# Side-chain replacements in a minibinder against a RepB-like DNA primase domain

The surface covered by the binder consisted of an exposed strand edge and a neighbouring helix on a RepB-like DNA primase domain-containing protein from Gammaproteobacteria. It offered backbone hydrogen-bonding groups, several leucines and a scattering of charged side chains. All structures and binding outcomes described here were computer predictions rather than measurements.

Target sequence: MNGLVHQQDIIERQIIAMNIARFDIATRKKSGSTLAHDGLYLNQLWGLVELLREQNQAGHAVLIRPHGDHGMTLLSGLNNARLSKLKTEGFEPAVVVQYGNDLFQAWLKHDRKLEHDTSERVAKCLADKAGIDASTTHRDSYGYLANFLIPAWVQGEEQEARLVEDSGKVYSAAGELLSKYCVAVS

Starting binder, 68 residues: MRRKTVEFTLDKEELKEFLKFYFKFRGIDASDESIDKFVNSLFLDSDSDDVEVVFDFDGRYGVRIRVR

In the starting model, the binder's third strand paired with target Ala36 and Asp38. Binder Phe23 and Phe38, on the first and second helices, together covered target Leu35, Leu48 and Leu51. Each variant was made from, and compared with, the best design up to that point, termed the template.

## 1. Asp29Ala and Lys37Glu

Predicted affinity following Asp29Ala and Lys37Glu turned out lower, and the template was kept. Binder Lys37, on the second helix, had formed a salt bridge with target Glu50, which glutamate could not supply. Binder Ser34 also lost its hydrogen bond to that residue, while loop position 29 made only marginal contact in either form. Charge reversal was a plausible cause, although the replacements were not tested separately.

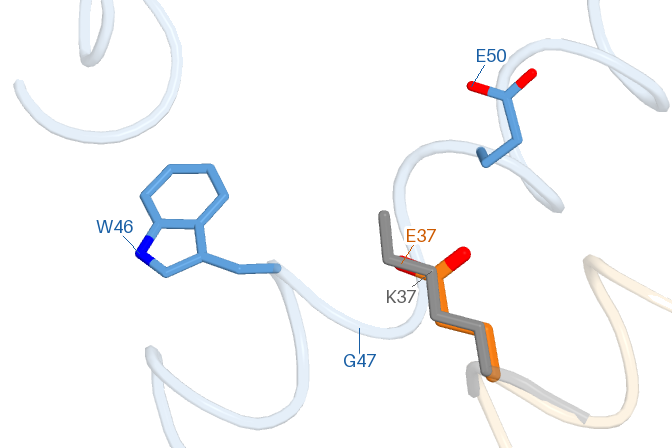
Binder Lys37Glu, with the old side chain in gray, the new one in orange, and target Trp46, Gly47 and Glu50 in blue. Here and below, any dashes link polar atoms that lie close in one sampled model; the text counts only contacts that most of the models share.

## 2. Leu42Gln and Gly62Tyr

The pair Leu42Gln and Gly62Tyr stood far below the template in predicted binding and was discarded. Binder Leu42, on the second helix, had rested against target Gln44 and hydrogen-bonded to it through the backbone. Binder Gly62, on the third strand, had only grazed target Thr34. The variant could not be placed reliably on the target, so either the lost hydrophobic side chain or the added ring might have been responsible.

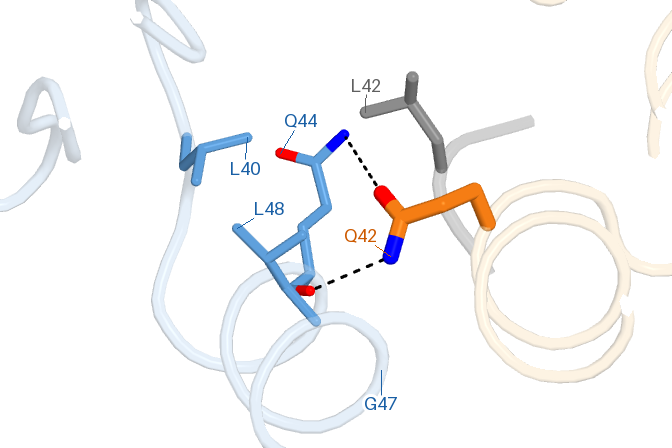
Binder Leu42Gln with target Leu40, Gln44, Gly47 and Leu48.

## 3. Val63Ile

With Val63Ile included, the binder was expected to underperform the template, which stayed unchanged. Both residues at this third-strand position lay against target Leu35 and paired with the backbone of target Ala36. Binder Arg60 even gained a backbone hydrogen bond to target Ser33. The contacts did not explain the decline, although the extra methyl group may have fitted less comfortably.

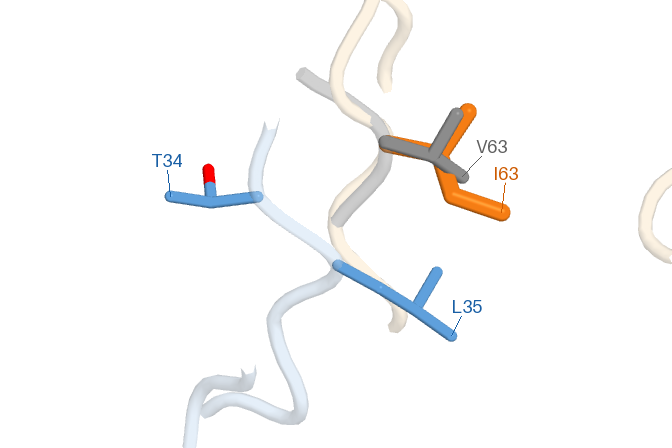
Binder Val63Ile with target Thr34 and Leu35.

## 4. Leu42Met

In terms of modelled binding, the Leu42Met variant was impaired and was not retained. Where the binder's leucine had contacted target Gln44, no dependable arrangement emerged for methionine. Because methionine is also nonpolar, the result suggested that leucine's branched shape mattered as well as its hydrophobicity.

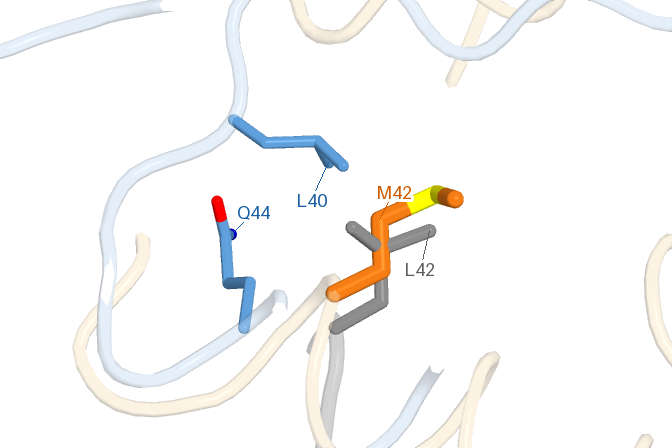
Binder Leu42Met with target Leu40 and Gln44.

## 5. Lys37Arg and Ile65Asn

With Lys37Arg and Ile65Asn in place, the binder was predicted to fall far short of the template, and both were dropped. Binder Lys37 had paired with target Glu50, and binder Ile65 with the backbone of target Ala36 and Asp38. The new contacts were uncertain. Arginine preserved the charge, whereas asparagine favors strands less than isoleucine does, making position 65 the likelier, though unproven, cause.

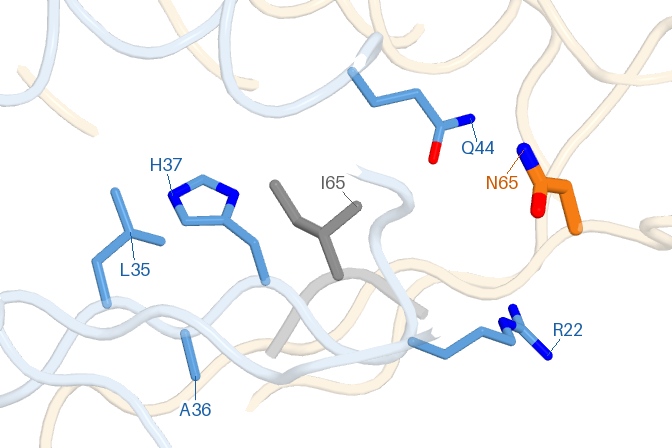
Binder Ile65Asn, laid onto the earlier design's pose, with target Arg22, Leu35, Ala36, His37 and Gln44.

## 6. Ile28Ala

The Ile28Ala variant was rejected, with far weaker computed binding. Binder Ile28, in the loop between the helices, had leaned on target His60, and the alanine variant had no well-defined binding position. A lone methyl group was probably too small to seat this loop against the target.

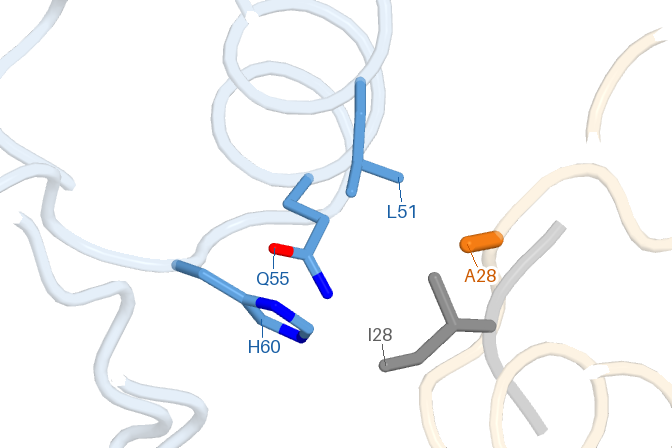
Binder Ile28Ala with target Leu51, Gln55 and His60.

## 7. Phe23Met and Phe38Val

Modelled affinity following Phe23Met and Phe38Val turned out much lower, leaving the template in place. Binder Phe23 had covered target Leu35 and Leu51, and binder Phe38 had covered target His37, Gly47, Leu48 and Leu51. No reliable complex was obtained without them. Removing both rings probably hollowed out the hydrophobic centre of the interface, but their individual contributions remained unknown.

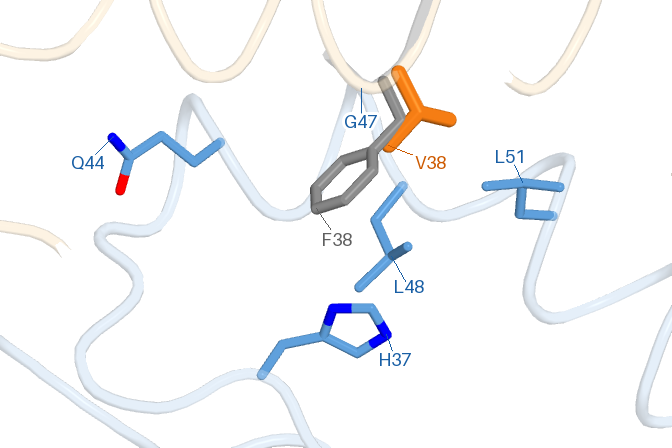
Binder Phe38Val, superimposed on the earlier design's pose, with target His37, Gln44, Gly47, Leu48 and Leu51.

## 8. Ile28Glu and Val67Gln

The combination of Ile28Glu and Val67Gln ranked far behind the template in predicted binding and was set aside. Binder Ile28 had contacted target His60, while the backbone of binder Val67, near the C terminus, had bonded to target Arg22 and Asp38. The variant's placement was unresolved. As with Ile28Ala, the loss of a branched nonpolar loop residue could have accounted for this, although Val67Gln may have contributed.

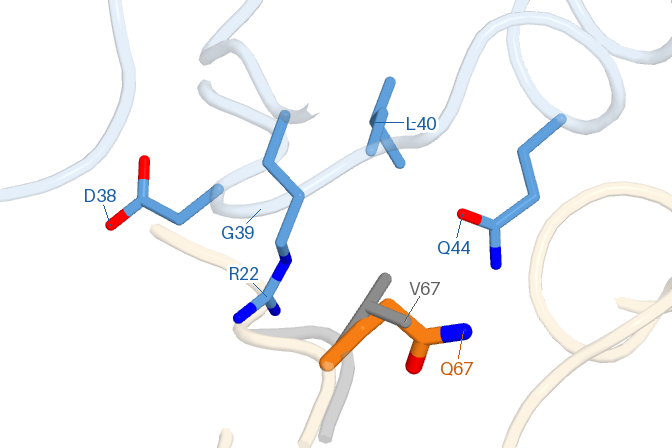
Binder Val67Gln with target Arg22, Asp38, Gly39, Leu40 and Gln44.

## 9. Arg68Asn

Carrying Arg68Asn, the binder was expected to track the template closely, and the replacement was not adopted. The binder's last residue only brushed target Arg22 before and after. Binder Ser34 lost its hydrogen bond to target Glu50 without evident cost, suggesting that this bond was dispensable.

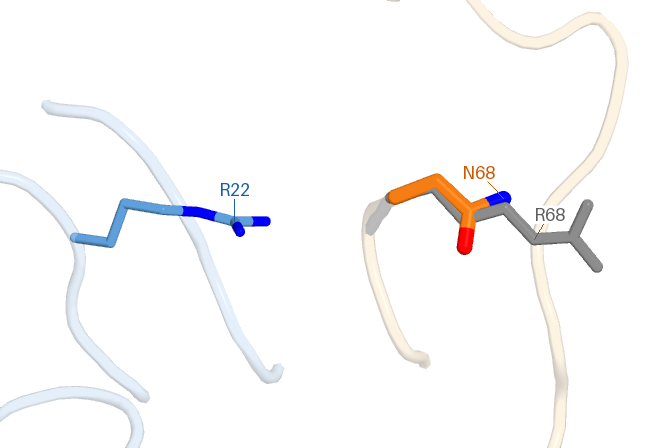
Binder Arg68Asn with target Arg22.

## 10. Leu42Gln and Arg68Met

For computed binding, the variant with Leu42Gln and Arg68Met was severely impaired and was discarded. Binder Leu42 had engaged target Gln44, whereas binder Arg68 had scarcely reached target Arg22. Neither new residue could be located with confidence. Every variant altering Leu42 had fared worse, which pointed to the glutamine as the main liability.

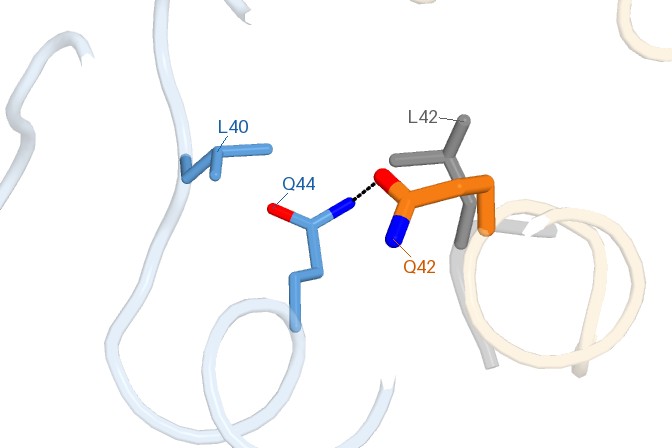
Binder Leu42Gln with target Leu40 and Gln44.

## 11. Val63Ile and Arg68Met

With Val63Ile and Arg68Met in place, the binder underperformed the template in the prediction, and neither was kept. Binder Ile63 preserved the contacts with target Leu35 and Ala36. Binder Met68 made no persistent contact, and the bond from binder Ser34 to target Glu50 disappeared. The decline resembled that of Val63Ile alone, consistent with a preference for valine.

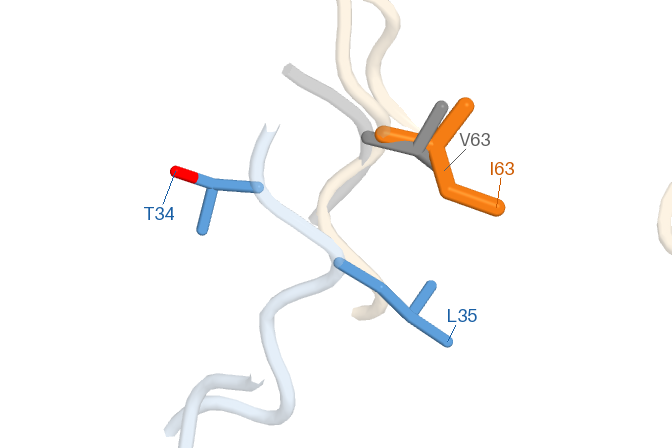
Binder Val63Ile with target Thr34 and Leu35.

## 12. Val67Ser

The Val67Ser variant was kept as the new template, with far stronger predicted binding. Binder Ser67 retained the backbone pairing with target Asp38 but lost the bond to target Arg22, and binder Ser34 lost its bond to target Glu50. These contacts did not explain the gain. A small polar side chain may simply have suited the end of the strand better than valine did.

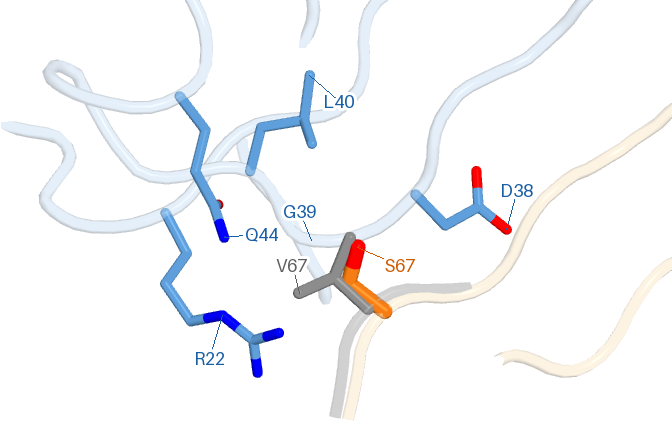
Binder Val67Ser with target Arg22, Asp38, Gly39, Leu40 and Gln44.

## 13. Arg26Gln and Tyr61Leu

Predicted affinity following Arg26Gln and Tyr61Leu turned out higher, and both joined the template. On the first helix, binder Arg26 had held a positive charge near target Lys29, whereas neutral glutamine hydrogen-bonded to that lysine. On the third strand, binder Tyr61 had hardly met target Thr34, whereas the backbone of Leu61 bonded to target Ser33 and Thr34. Relief of repulsion, longer strand pairing or both could have helped.

Other contacts shifted as well. Binder Tyr22 exchanged a hydrogen bond to target Thr34 for packing against target Leu35, and binder Ile28 reached target Gln55. Target Glu50 regained its bond to binder Ser34 but lost its salt bridge with binder Lys37, and binder Ser31 lost its backbone bond to target Glu54.

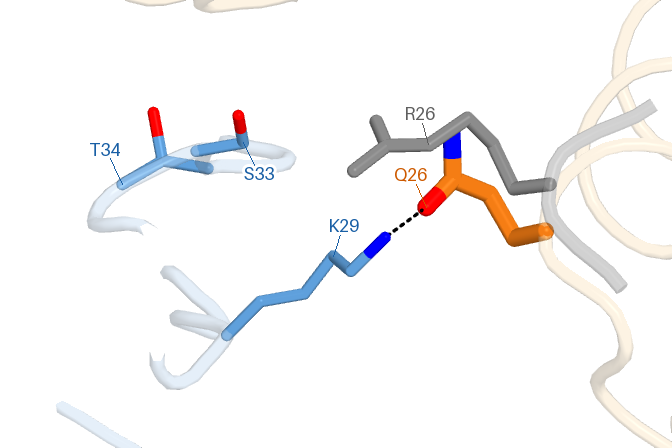
Binder Arg26Gln with target Lys29, Ser33 and Thr34.

## 14. Ile28Val and Ser41Ala

The pair Ile28Val and Ser41Ala outperformed the template in modelled binding and was carried forward. Binder Ile28 had contacted target Glu54, Gln55 and His60, whereas valine settled against target Gln55 and Ala58. Binder Ser31 recovered its backbone bond to target Glu54, while binder Ser34 again lost its bond to target Glu50. Position 41, on the binder's second helix, remained in slight contact with target Gln44 and Gly47.

Valine preserved the branched nonpolar character missing from Ile28Ala and Ile28Glu, and alanine at position 41 may have stabilized the helix. Neither replacement could be credited alone.

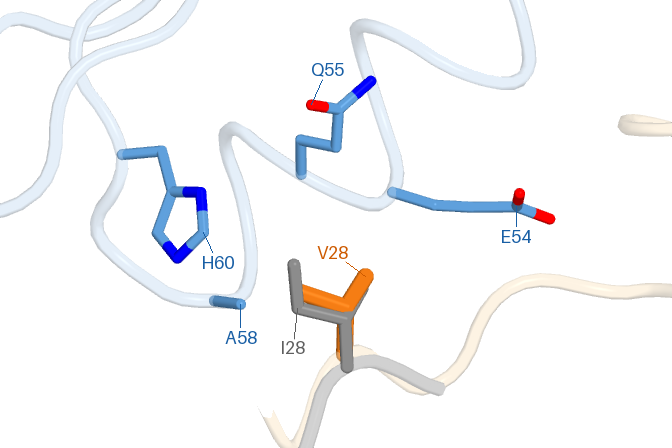
Binder Ile28Val with target Glu54, Gln55, Ala58 and His60.

## 15. Ser31Asp and Arg64Gln

With Ser31Asp and Arg64Gln included, the design was expected to bind less well than the template, which was retained. Aspartate at binder loop position 31 kept the backbone bond to target Glu54 but replaced serine's side-chain hydrogen bond with a like charge. On the third strand, binder Gln64 still lay against target Ala36 but lacked arginine's salt bridge to target Asp38. Either electrostatic change could have outweighed a backbone bond regained between binder Ser67 and target Asp38.

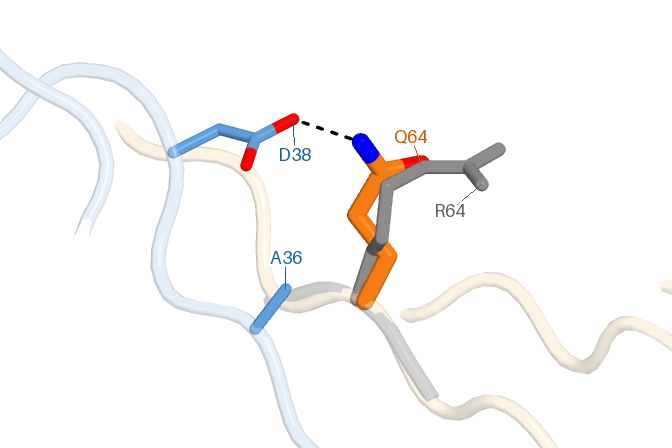
Binder Arg64Gln with target Ala36 and Asp38.

## 16. Ser31Lys

In predicted binding, the Ser31Lys variant was essentially unchanged and was not adopted. The binder's lysine kept the backbone bond to target Glu54 and rested against that residue, in place of serine's side-chain hydrogen bond. No salt bridge appeared, which may explain why the complementary charge brought no benefit.

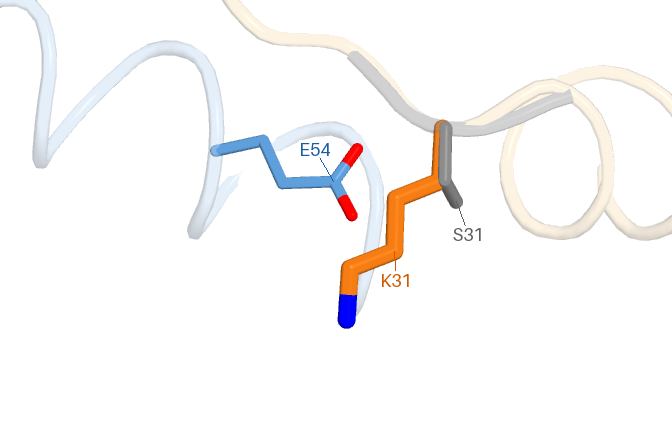
Binder Ser31Lys with target Glu54.

## 17. Arg60Asp

With Arg60Asp in place, the binder roughly matched the template in computed binding, and arginine was kept. Both residues, in the loop before the third strand, lay against target Gly32. Tolerance of a charge reversal suggested that this contact depended little on side-chain chemistry.

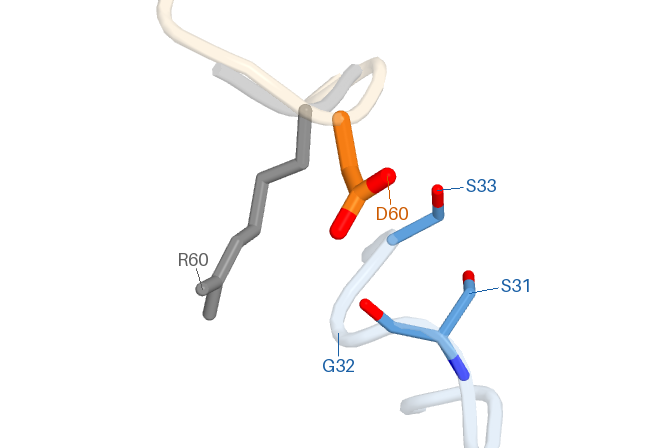
Binder Arg60Asp with target Ser31, Gly32 and Ser33.

## The final design and the target's preferences

The best design was variant 14, which carried Arg26Gln, Ile28Val, Ser41Ala, Tyr61Leu and Val67Ser. Its interface was modelled with confidence, and its predicted binding was far better than that of the starting binder.

Final sequence: MRRKTVEFTLDKEELKEFLKFYFKFQGVDASDESIDKFVNALFLDSDSDDVEVVFDFDGRLGVRIRSR

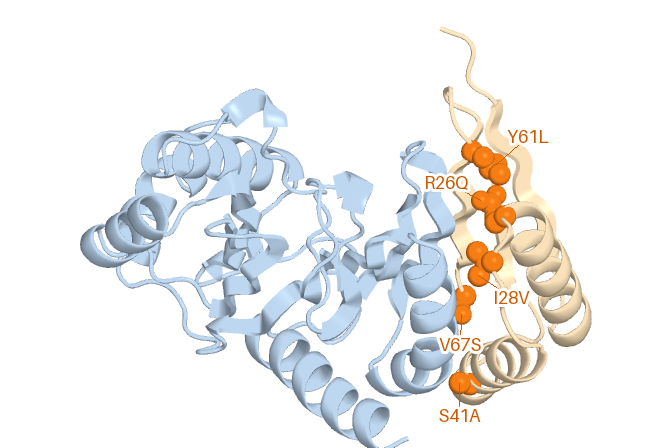
The final complex, with the target in pale blue, the binder in pale orange and side chains differing from the start as orange spheres.

The predictions favored a binder strand in which Leu61, Val63 and Ile65 paired with the backbone of target Thr34, Ala36 and Asp38. Beside it, the rings of binder Phe23 and Phe38 covered the target's leucines. Branched nonpolar residues were preferred at binder positions 28 (valine or isoleucine) and 42 (leucine), and serine at position 67 gave the only gain traceable to a single replacement. Around this core, the favored design placed neutral Gln26 near target Lys29, Lys37 near target Glu50, Arg64 near target Asp38, and Ser31 and Ser34 near target Glu54. Binder positions 60 and 68 tolerated the single replacements tried.

The predictions disfavored alanine at binder position 28, methionine at 42 and isoleucine at 63. On the weaker evidence of paired replacements, they also argued against glutamine at 42, asparagine at 65, removing both central phenylalanines, and placing acidic side chains at position 28 or opposite target Glu50 and Glu54.